The starting design was an antibody Fv modelled against a largely helical surface of hemerythrin from Gammaproteobacteria. All structures and effects described here came from computation, not experiment.

Target: MSEDFLELPVAFMNADHAEFVQALAELEQLLESGDTAAVGPAFERLLEHTREHFGREEAAMEQIQFPPYRAHKGEHERVLGVMEQILAQWQAAPDSERMQGYIEDMRGWFHQHLDTMDRVTSVWLARNGIE

Starting Fv, numbered sequentially along each chain: VH: QVQLKESGPGLVAPSQSLSITCTVSGFPQNIYRMSWIRQPPGKGLEWLGVIRVEFDPYYNSAFLSRLSISKDNSKSQVFLKMNSLQTDDTAIYYCVRIHKGRLDVWGAGTTVTVSS VL: DVLMTQTPLSLPVSLGDQASISCRSSQSVLSLDGNNYLEWYLQKPGQSPQLLIYKASNRFSGVPDRFSGSGSGTDFTLKINRVEAEDLGLYYCFQSLQLPWTFGGGTKLEIK

Predicted starting complex, target first:
């Protein structure tokens, strides 16, 4: 038996993280299969999920008055801005190789963000009884 | 045909800076991520960093802040700069295309020797 | 950083033998998407590395079916069922799940 993924002590964060990673994999599959018409709508759904995901984390951080709140929220805002630019670029001029690179960059960022900011946040949330 | 060609200074004195140019042909360089990797003599591969599409370049922290990776899309070129060279920076330096998360096309490499 | 440990460092074989190379990562390279972001590269003498296997078990285009990759999480194996002369060289595992991306130390496949 192997450890197949990172878990945090806060269940809603784990669920949101799994959905984000799975949505990236679905986008990658659409690109691989050549279903470019479905890529834009799929990216829009990912962006909406990400807004909701970040909103849940930020609300929880506010609830416990998490000291690094502004730094964590600032990183969320930066990434949402990048995702909005990616979507706009796709809508104006679809380019599968460029979108593939964005997916890979988002995955790399996400894994690092989970292992740093989200890990710290989740420990504080769990100490304050948030699940 | 996809091709990557590194061009560097060959011999460099310690404490000087290294600049290597990767010239790209056969694909639109501006939409691919590109990475730099080096191989010191008789040693394994070391990943240096990546220039990304919509994110800032990412550098291997083992090189502290000595690295800079940039590109000129109009010339189809990617650049590596490394400051404060020491003799243990002697290596073959490769530029590498990243496609679908894989290092799928490698240049032939350029040897840089750091010696007085 | 994810430390990648390869064994053995040197693997002497006779042509036609089966060869097996192990790669162990200090952290799981299995993503929540179900994929292992683990690759194998071959560097033949005097050449640049070339991709053999991606996502732990998928052969890259043009790679003979005598090469196979297996494993998940932290333990991975590359197998060569019938070693040919063109298979000799340095083998590297590589993880691409988290930055910085990292290589294993290499395994030299060579003639006994």
């Amino acid at each position: 038996m192997s450890e197949d993924f990172l878990e945090l002590p806060v269940a809603f964060m784990n669920a949101d993280h799994a959905e984000f990673v799975q949505a990236l994999a679905e986008l990658e599959q659409l690109l691989e299969s050549g279903d470019t018409a479905a890529v834009g709508p799929a990216f829009e759904r990912l962006l909406e999920h990400t807004r909701e995901h970040f909103g849940r984390e930020e609300a929880a951080m506010e609830q416990i008055q998490f000291p690094p709140y502004r730094a964590h929220k600032g990183e969320h805002e930066r990434v949402l801005g990048v995702m909005e630019q990616i979507l706009a670029q796709w809508q104006a001029a679809p380019d599968s190789e460029r979108m593939q690179g964005y997916i890979e960059d988002m995955r790399g960022w996400f894994h690092q963000h989970l292992d740093t900011m989200d890990r710290v946040t989740s420990v504080w949330l769990a100490r304050n009884g948030i699940e | 045909q996809v091709q990557l060609k590194e061009s560097g200074p060959g011999l460099v004195a310690p404490s000087q800076s290294l600049s290597i140019t990767c010239t790209v042909s056969g694909f639109p360089q501006n939409i691919y991520r590109m990475s730099w990797i080096r191989q010191p003599p008789g040693k394994g591969l070391e990943w240096l960093g990546v220039i990304r599409v919509e994110f800032d370049p990412y550098y291997n922290s083992a090189f502290l802040s000595r690295l800079s990776i940039s590109k000129d899309n109009s010339k189809s070129q990617v650049f590596l700069k490394m400051n404060s060279l020491q003799t243990d920076d002697t290596a073959i330096y490769y530029c590498v295309r990243i496609h679908k998360g894989r290092l799928d096309v490698w240049g032939a490499g350029t040897t840089v020797t750091v010696s007085s | 950083d994810v430390l990648m440990t390869q064994t053995p460092l040197s693997l002497p074989v006779s042509l036609g033998d089966q060869a097996s190379i192990s790669c162990r990562s200090s952290q799981s390279v299995l993503s929540l998407d179900g994929n292992n972001y683990l690759e194998w590269y071959l560097q033949k003498p005097g050449q640049s590395p070339q991709l053999l296997i991606y996502k732990a078990s998928n052969r890259f285009s043009g790679v003979p079916d005598r090469f196979s990759g297996s494993g998940s999480g932290t333990d991975f194996t590359l197998k060569i069922n019938r070693v040919e002369a063109e298979d000799l060289g340095l083998y590297y595992c590589f993880q691409s799940l988290q930055l910085p991306w990292t290589f294993g130390g290499g395994t030299k496949l060579e003639i006994k």

Heavy-chain R33 formed salt bridges with target E104 and D105, the CDR-H3 backbone hydrogen-bonded to target E104, and heavy-chain F55 lay against target M106 and W109. Light-chain L32 covered target F5, A18 and V21, while light-chain Y37 and L97 met target R107 and H111, respectively.

The first replacement, heavy-chain N30G, removed a CDR-H1 side chain that only grazed target R98. The variant was predicted to bind more avidly than the start and became the current lead. The glycine made no lasting contact, but heavy-chain F27 and Q29 reached target E97 and heavy-chain Y32 hydrogen-bonded to target D95, although heavy-chain E54 lost target Y102. Glycine's backbone freedom may have let the loop settle.

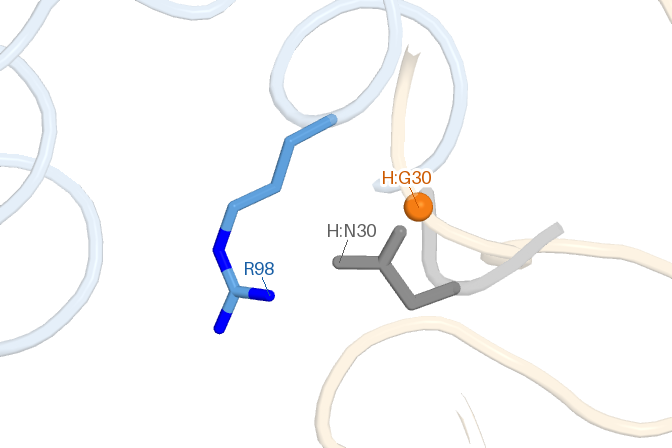
Heavy-chain N30G beside target R98, with the old side chain gray, the new residue orange and the target blue. The close-ups each come from a single predicted structure, whose polar contacts are dashed; the text follows the consensus of the predictions, so the two can differ.

Heavy-chain R33K/E54R was combined with light-chain S31K. The arginine had paired with target E104 and D105, the glutamate with target R98, and the serine had brushed target L6, V21 and H111. The computed call was far worse. No reliable pose emerged, so contacts could not explain this, though disturbing both charge pairings was a plausible cause.

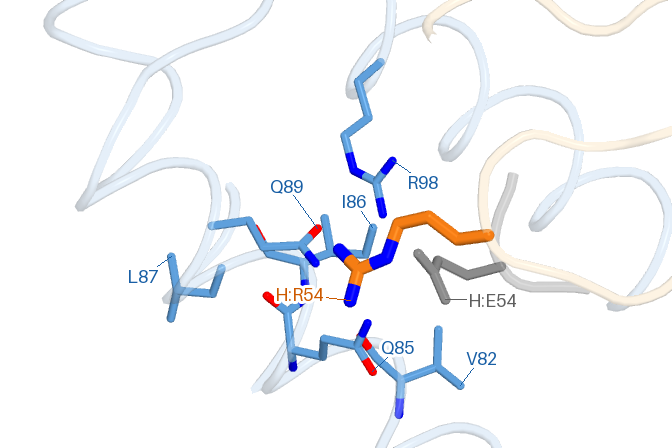
Heavy-chain E54R, overlaid on the earlier pose, with target V82, Q85, I86 and R98.

Light-chain Q98Y altered a CDR-L3 residue in marginal contact with target F5. Predicted binding went up, and the replacement was kept. The tyrosine rested against target H111, probably offering the imidazole a broader packing surface.

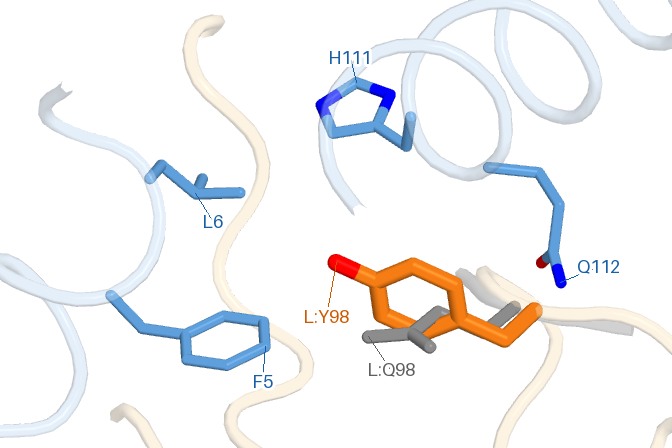
Light-chain Q98Y with target F5, L6, H111 and Q112.

Heavy-chain R52S/I98N came with light-chain L30G. The arginine had lain against target D105, while the isoleucine and leucine scarcely reached target E104 and L6, respectively. In the model this sequence bound far more loosely than the current lead. The serine hydrogen-bonded to target D105, but the Fv shifted and heavy-chain Y32 lost target D95. Some of the replaced side chains may have supported loop shape.

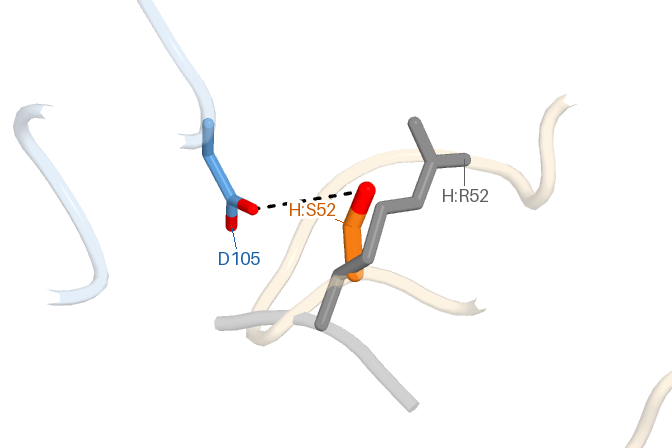
Heavy-chain R52S with target D105.

Heavy-chain K100R changed a CDR-H3 residue that held target E104 through its backbone. The variant was expected to bind far less avidly than the current lead. Arginine kept that bond and added a salt bridge to target E32, while light-chain L32 lost target F110. These changes did not readily explain so large a drop.

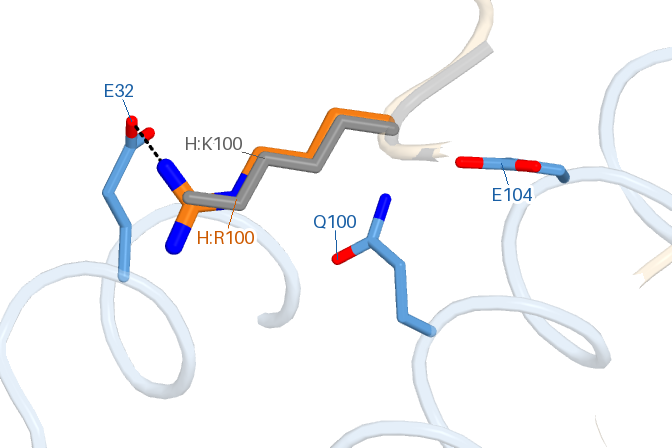
Heavy-chain K100R with target E32, Q100 and E104.

Heavy-chain K100R/G101S was then joined to light-chain S31D. Both heavy-chain residues had made backbone hydrogen bonds to target E104, and the light-chain serine had hydrogen-bonded to target H111. The computed call was better, and all three replacements entered the current lead. Those bonds persisted, the arginine lay along target E32 and Q100, and the aspartate gained a salt bridge to target R107. Since K100R alone had fared badly, one or both partners presumably compensated, but neither was tested alone.

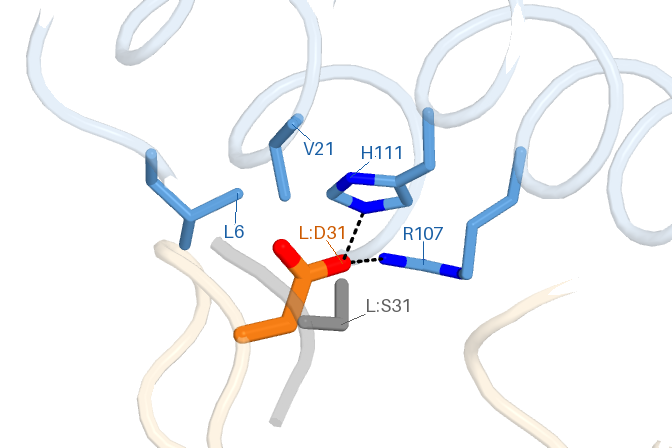
Light-chain S31D with target L6, V21, R107 and H111.

Heavy-chain F27L/Y32W accompanied light-chain L32F. Both original aromatics had touched target E97, and the leucine had nestled among target L6, H17, A18 and V21. Predicted binding went down relative to the current lead. Tryptophan preserved the tyrosine's contacts, but heavy-chain L27 fell out of steady contact, and light-chain F32 traded target H17 and A18 for F5 and Q22. Either change in packing could have contributed.

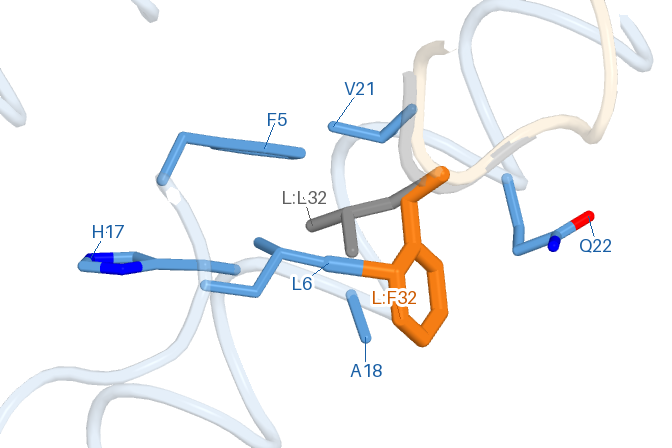
Light-chain L32F with target F5, L6, H17, A18, V21 and Q22.

Light-chain L97W enlarged a CDR-L3 residue resting on target H111. The sequence was modelled as binding far more loosely than the current lead. Tryptophan additionally reached target F5 and L6, but light-chain D31 and D33 lost their salt bridges to target R107. The bulky ring may have displaced the neighbouring CDR-L1.

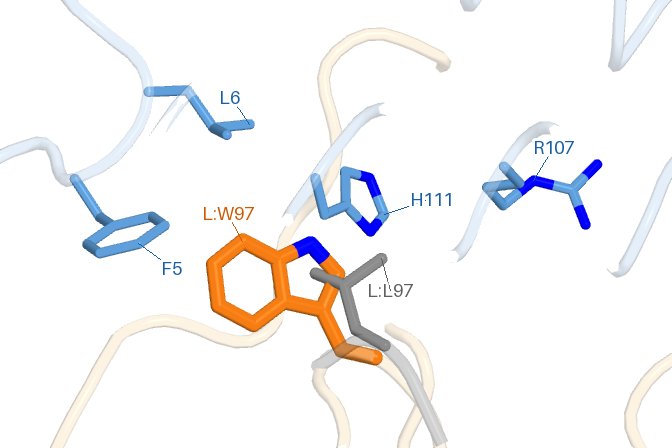
Light-chain L97W with target F5, L6, R107 and H111.

Heavy-chain S101Y replaced a serine whose backbone bonded to target E104. The variant was predicted to bind about as well as the current lead and was not kept. Tyrosine retained the bond and added packing and hydrogen bonds with target E28 and R107. The cost of stripping water from these charged groups may have cancelled the gain.

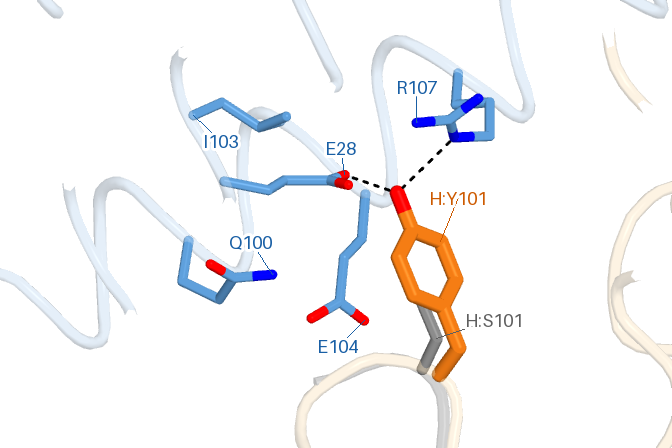
Heavy-chain S101Y with target E28, E104 and R107.

Light-chain Y37A removed a CDR-L1 side chain that lay against target R107 and hydrogen-bonded to it. The computed call was far worse, and the Fv could not be placed with confidence. As this was the only replacement, the tyrosine appeared important, either for holding that arginine or for supporting the surrounding loops.

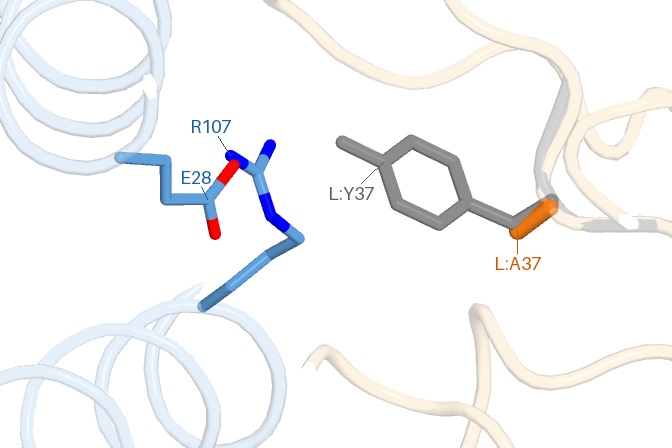
Light-chain Y37A, overlaid on the earlier pose, with target E28 and R107.

Light-chain L32Q/D33R/L97F changed the leucine on the patch around target V21, an aspartate paired with target R107 but close to target E28, and the leucine on target H111. Predicted binding fell far below that of the current lead. The new arginine bridged to target E28 and E32, but the Fv moved and CDR-H1 lost contacts with target D95 and E97. The new charge pairing, or a polar glutamine on a nonpolar patch, may have pulled it out of register.

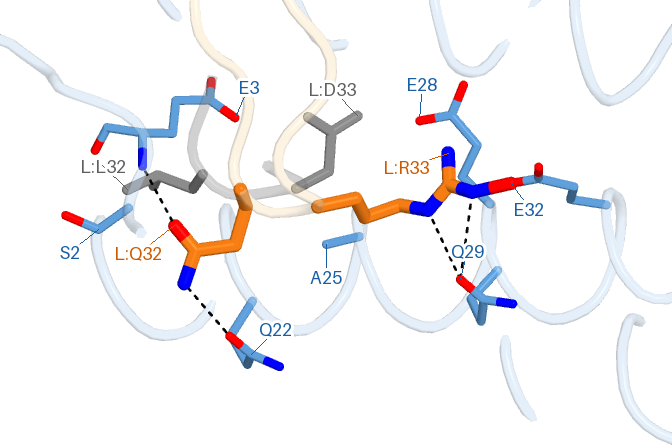
Light-chain L32Q/D33R with target E3, Q22, A25, E28 and E32, the old binder overlaid on the new pose.

Heavy-chain R33N/V53R/F55Y altered residues clustered on target D105. The arginine had also paired with target E104, the valine had touched target G101 and Y102, and the phenylalanine had covered target Y102, M106 and W109. The sequence was computed to bind far more loosely than the current lead and gave no dependable pose. Lost salt bridges or crowding at the valine site were possible causes, but the replacements could not be separated.

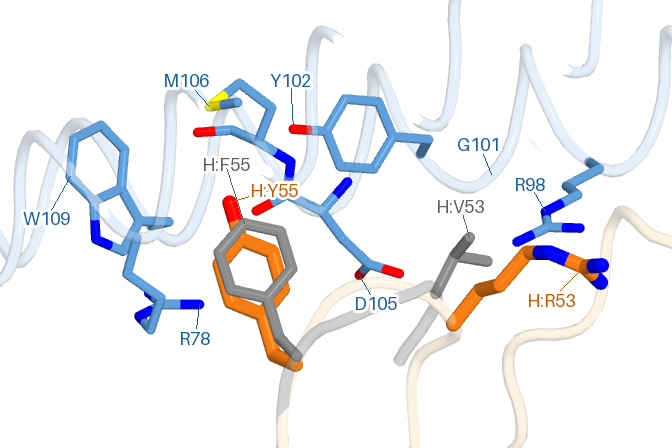
Heavy-chain V53R/F55Y, overlaid on the earlier pose, with target G101, Y102, D105, M106 and W109.

Heavy-chain I98L changed a CDR-H3 residue that skimmed target E104. The variant was expected to bind about as well as the current lead, which stayed in place. Leucine made no persistent contact, although heavy-chain Y58 gained a hydrogen bond to target Q112. Either aliphatic side chain apparently suited this position.

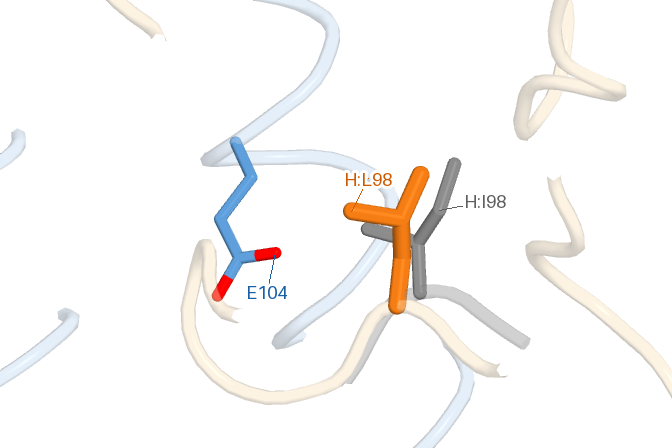
Heavy-chain I98L with target E104.

Light-chain D31H replaced the aspartate linking target R107 and H111. The computed call was no real difference, and aspartate was retained. Histidine lay against both residues and hydrogen-bonded to the backbone of target R107. The salt bridge therefore seemed dispensable when other contacts took its place.

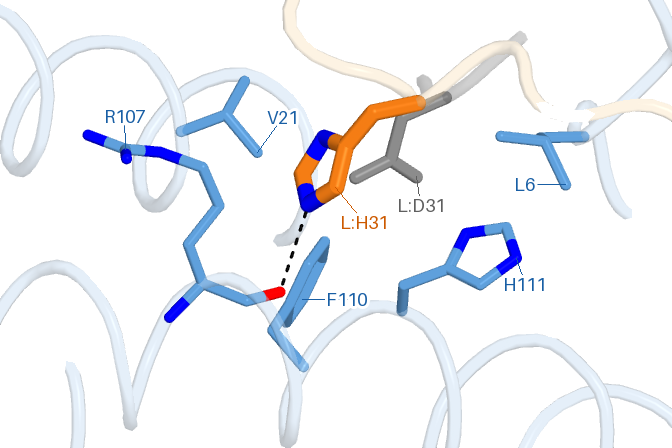
Light-chain D31H with target R107, F110 and H111, the old binder overlaid on the new pose.

Light-chain Y98I exchanged the ring resting on target H111 for a branched side chain. Predicted binding stayed roughly flat, and tyrosine remained. Isoleucine also met target H111, suggesting that the earlier gain here reflected nonpolar packing and did not require an aromatic ring.

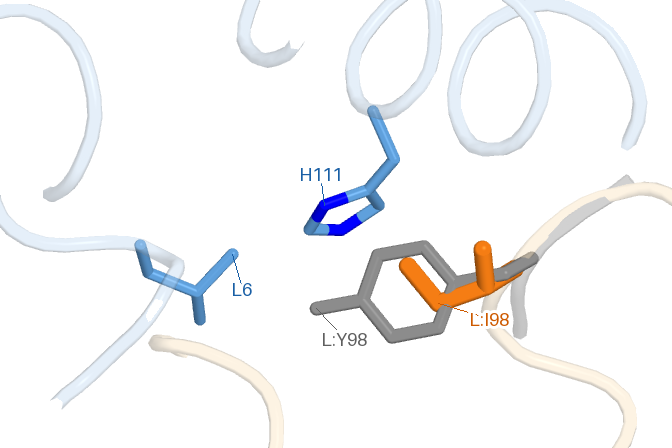
Light-chain Y98I with target L6 and H111.

Heavy-chain E54Y was combined with light-chain D31E/D33I. The glutamate had formed a salt bridge with target R98, and both aspartates with target R107. In the model this sequence bound far more loosely than the current lead. Tyrosine spread over target V82, Q85, I86 and Y102, and isoleucine over target V21, Q22 and A25, but only light-chain E31 kept its salt bridge. CDR-H1 also lost contacts with target D95 and E97. The added packing apparently did not repay these losses.

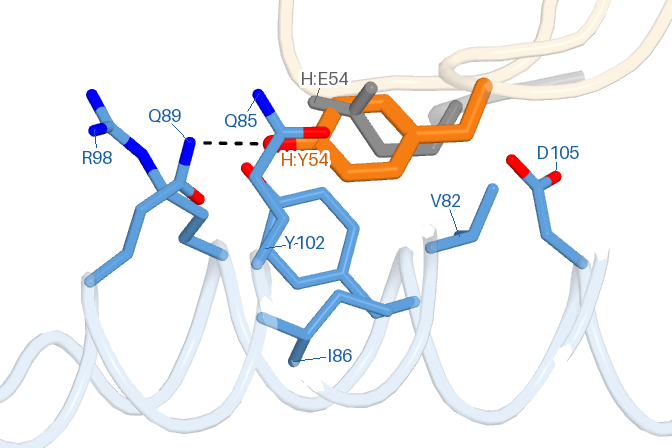
Heavy-chain E54Y with target V82, Q85, I86, Q89, R98 and Y102.

The best design overall carried heavy-chain N30G/K100R/G101S and light-chain S31D/Q98Y. It had a confidently modelled interface and was predicted to bind far better than the start.

Final Fv: VH: QVQLKESGPGLVAPSQSLSITCTVSGFPQGIYRMSWIRQPPGKGLEWLGVIRVEFDPYYNSAFLSRLSISKDNSKSQVFLKMNSLQTDDTAIYYCVRIHRSRLDVWGAGTTVTVSS VL: DVLMTQTPLSLPVSLGDQASISCRSSQSVLDLDGNNYLEWYLQKPGQSPQLLIYKASNRFSGVPDRFSGSGSGTDFTLKINRVEAEDLGLYYCFQSLYLPWTFGGGTKLEIK

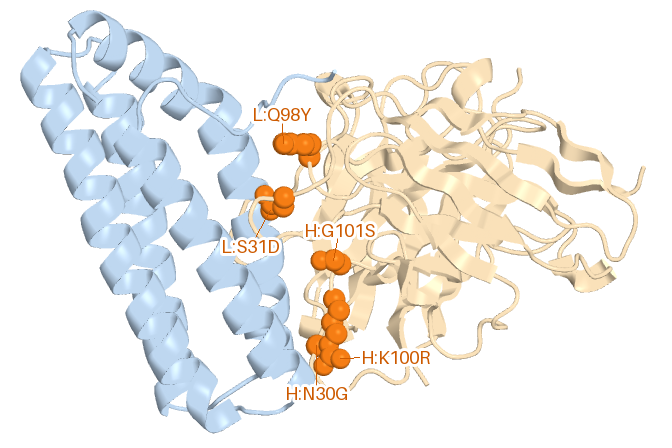
The final complex, with the target pale blue, the binder pale orange and side chains differing from the start as orange spheres.

On the heavy-chain side, the predictions favored arginine at position 33 against target E104 and D105, and a CDR-H3 backbone bonded to target E104. Every lead also kept compact V53, acidic E54 and aromatic F55 in CDR-H2, although these, like heavy-chain R33, were changed only in combination. Glycine was preferred at heavy-chain position 30, with its loop against target D95 and E97. Heavy-chain position 101 accepted serine or tyrosine, while heavy-chain R100 was favored only alongside other replacements.

On the light-chain side, the predictions favored Y37 against target R107, aspartate or histidine at position 31, and L97 plus tyrosine or isoleucine at position 98 against target H111. Combined replacements gave weaker support for keeping light-chain L32 on the nonpolar patch and light-chain D33 near target R107. The changes to avoid were truncating light-chain Y37, putting tryptophan at light-chain position 97, and replacing several charge-paired residues at once. New local contacts were no guarantee of better predicted binding, particularly when established ones were lost elsewhere.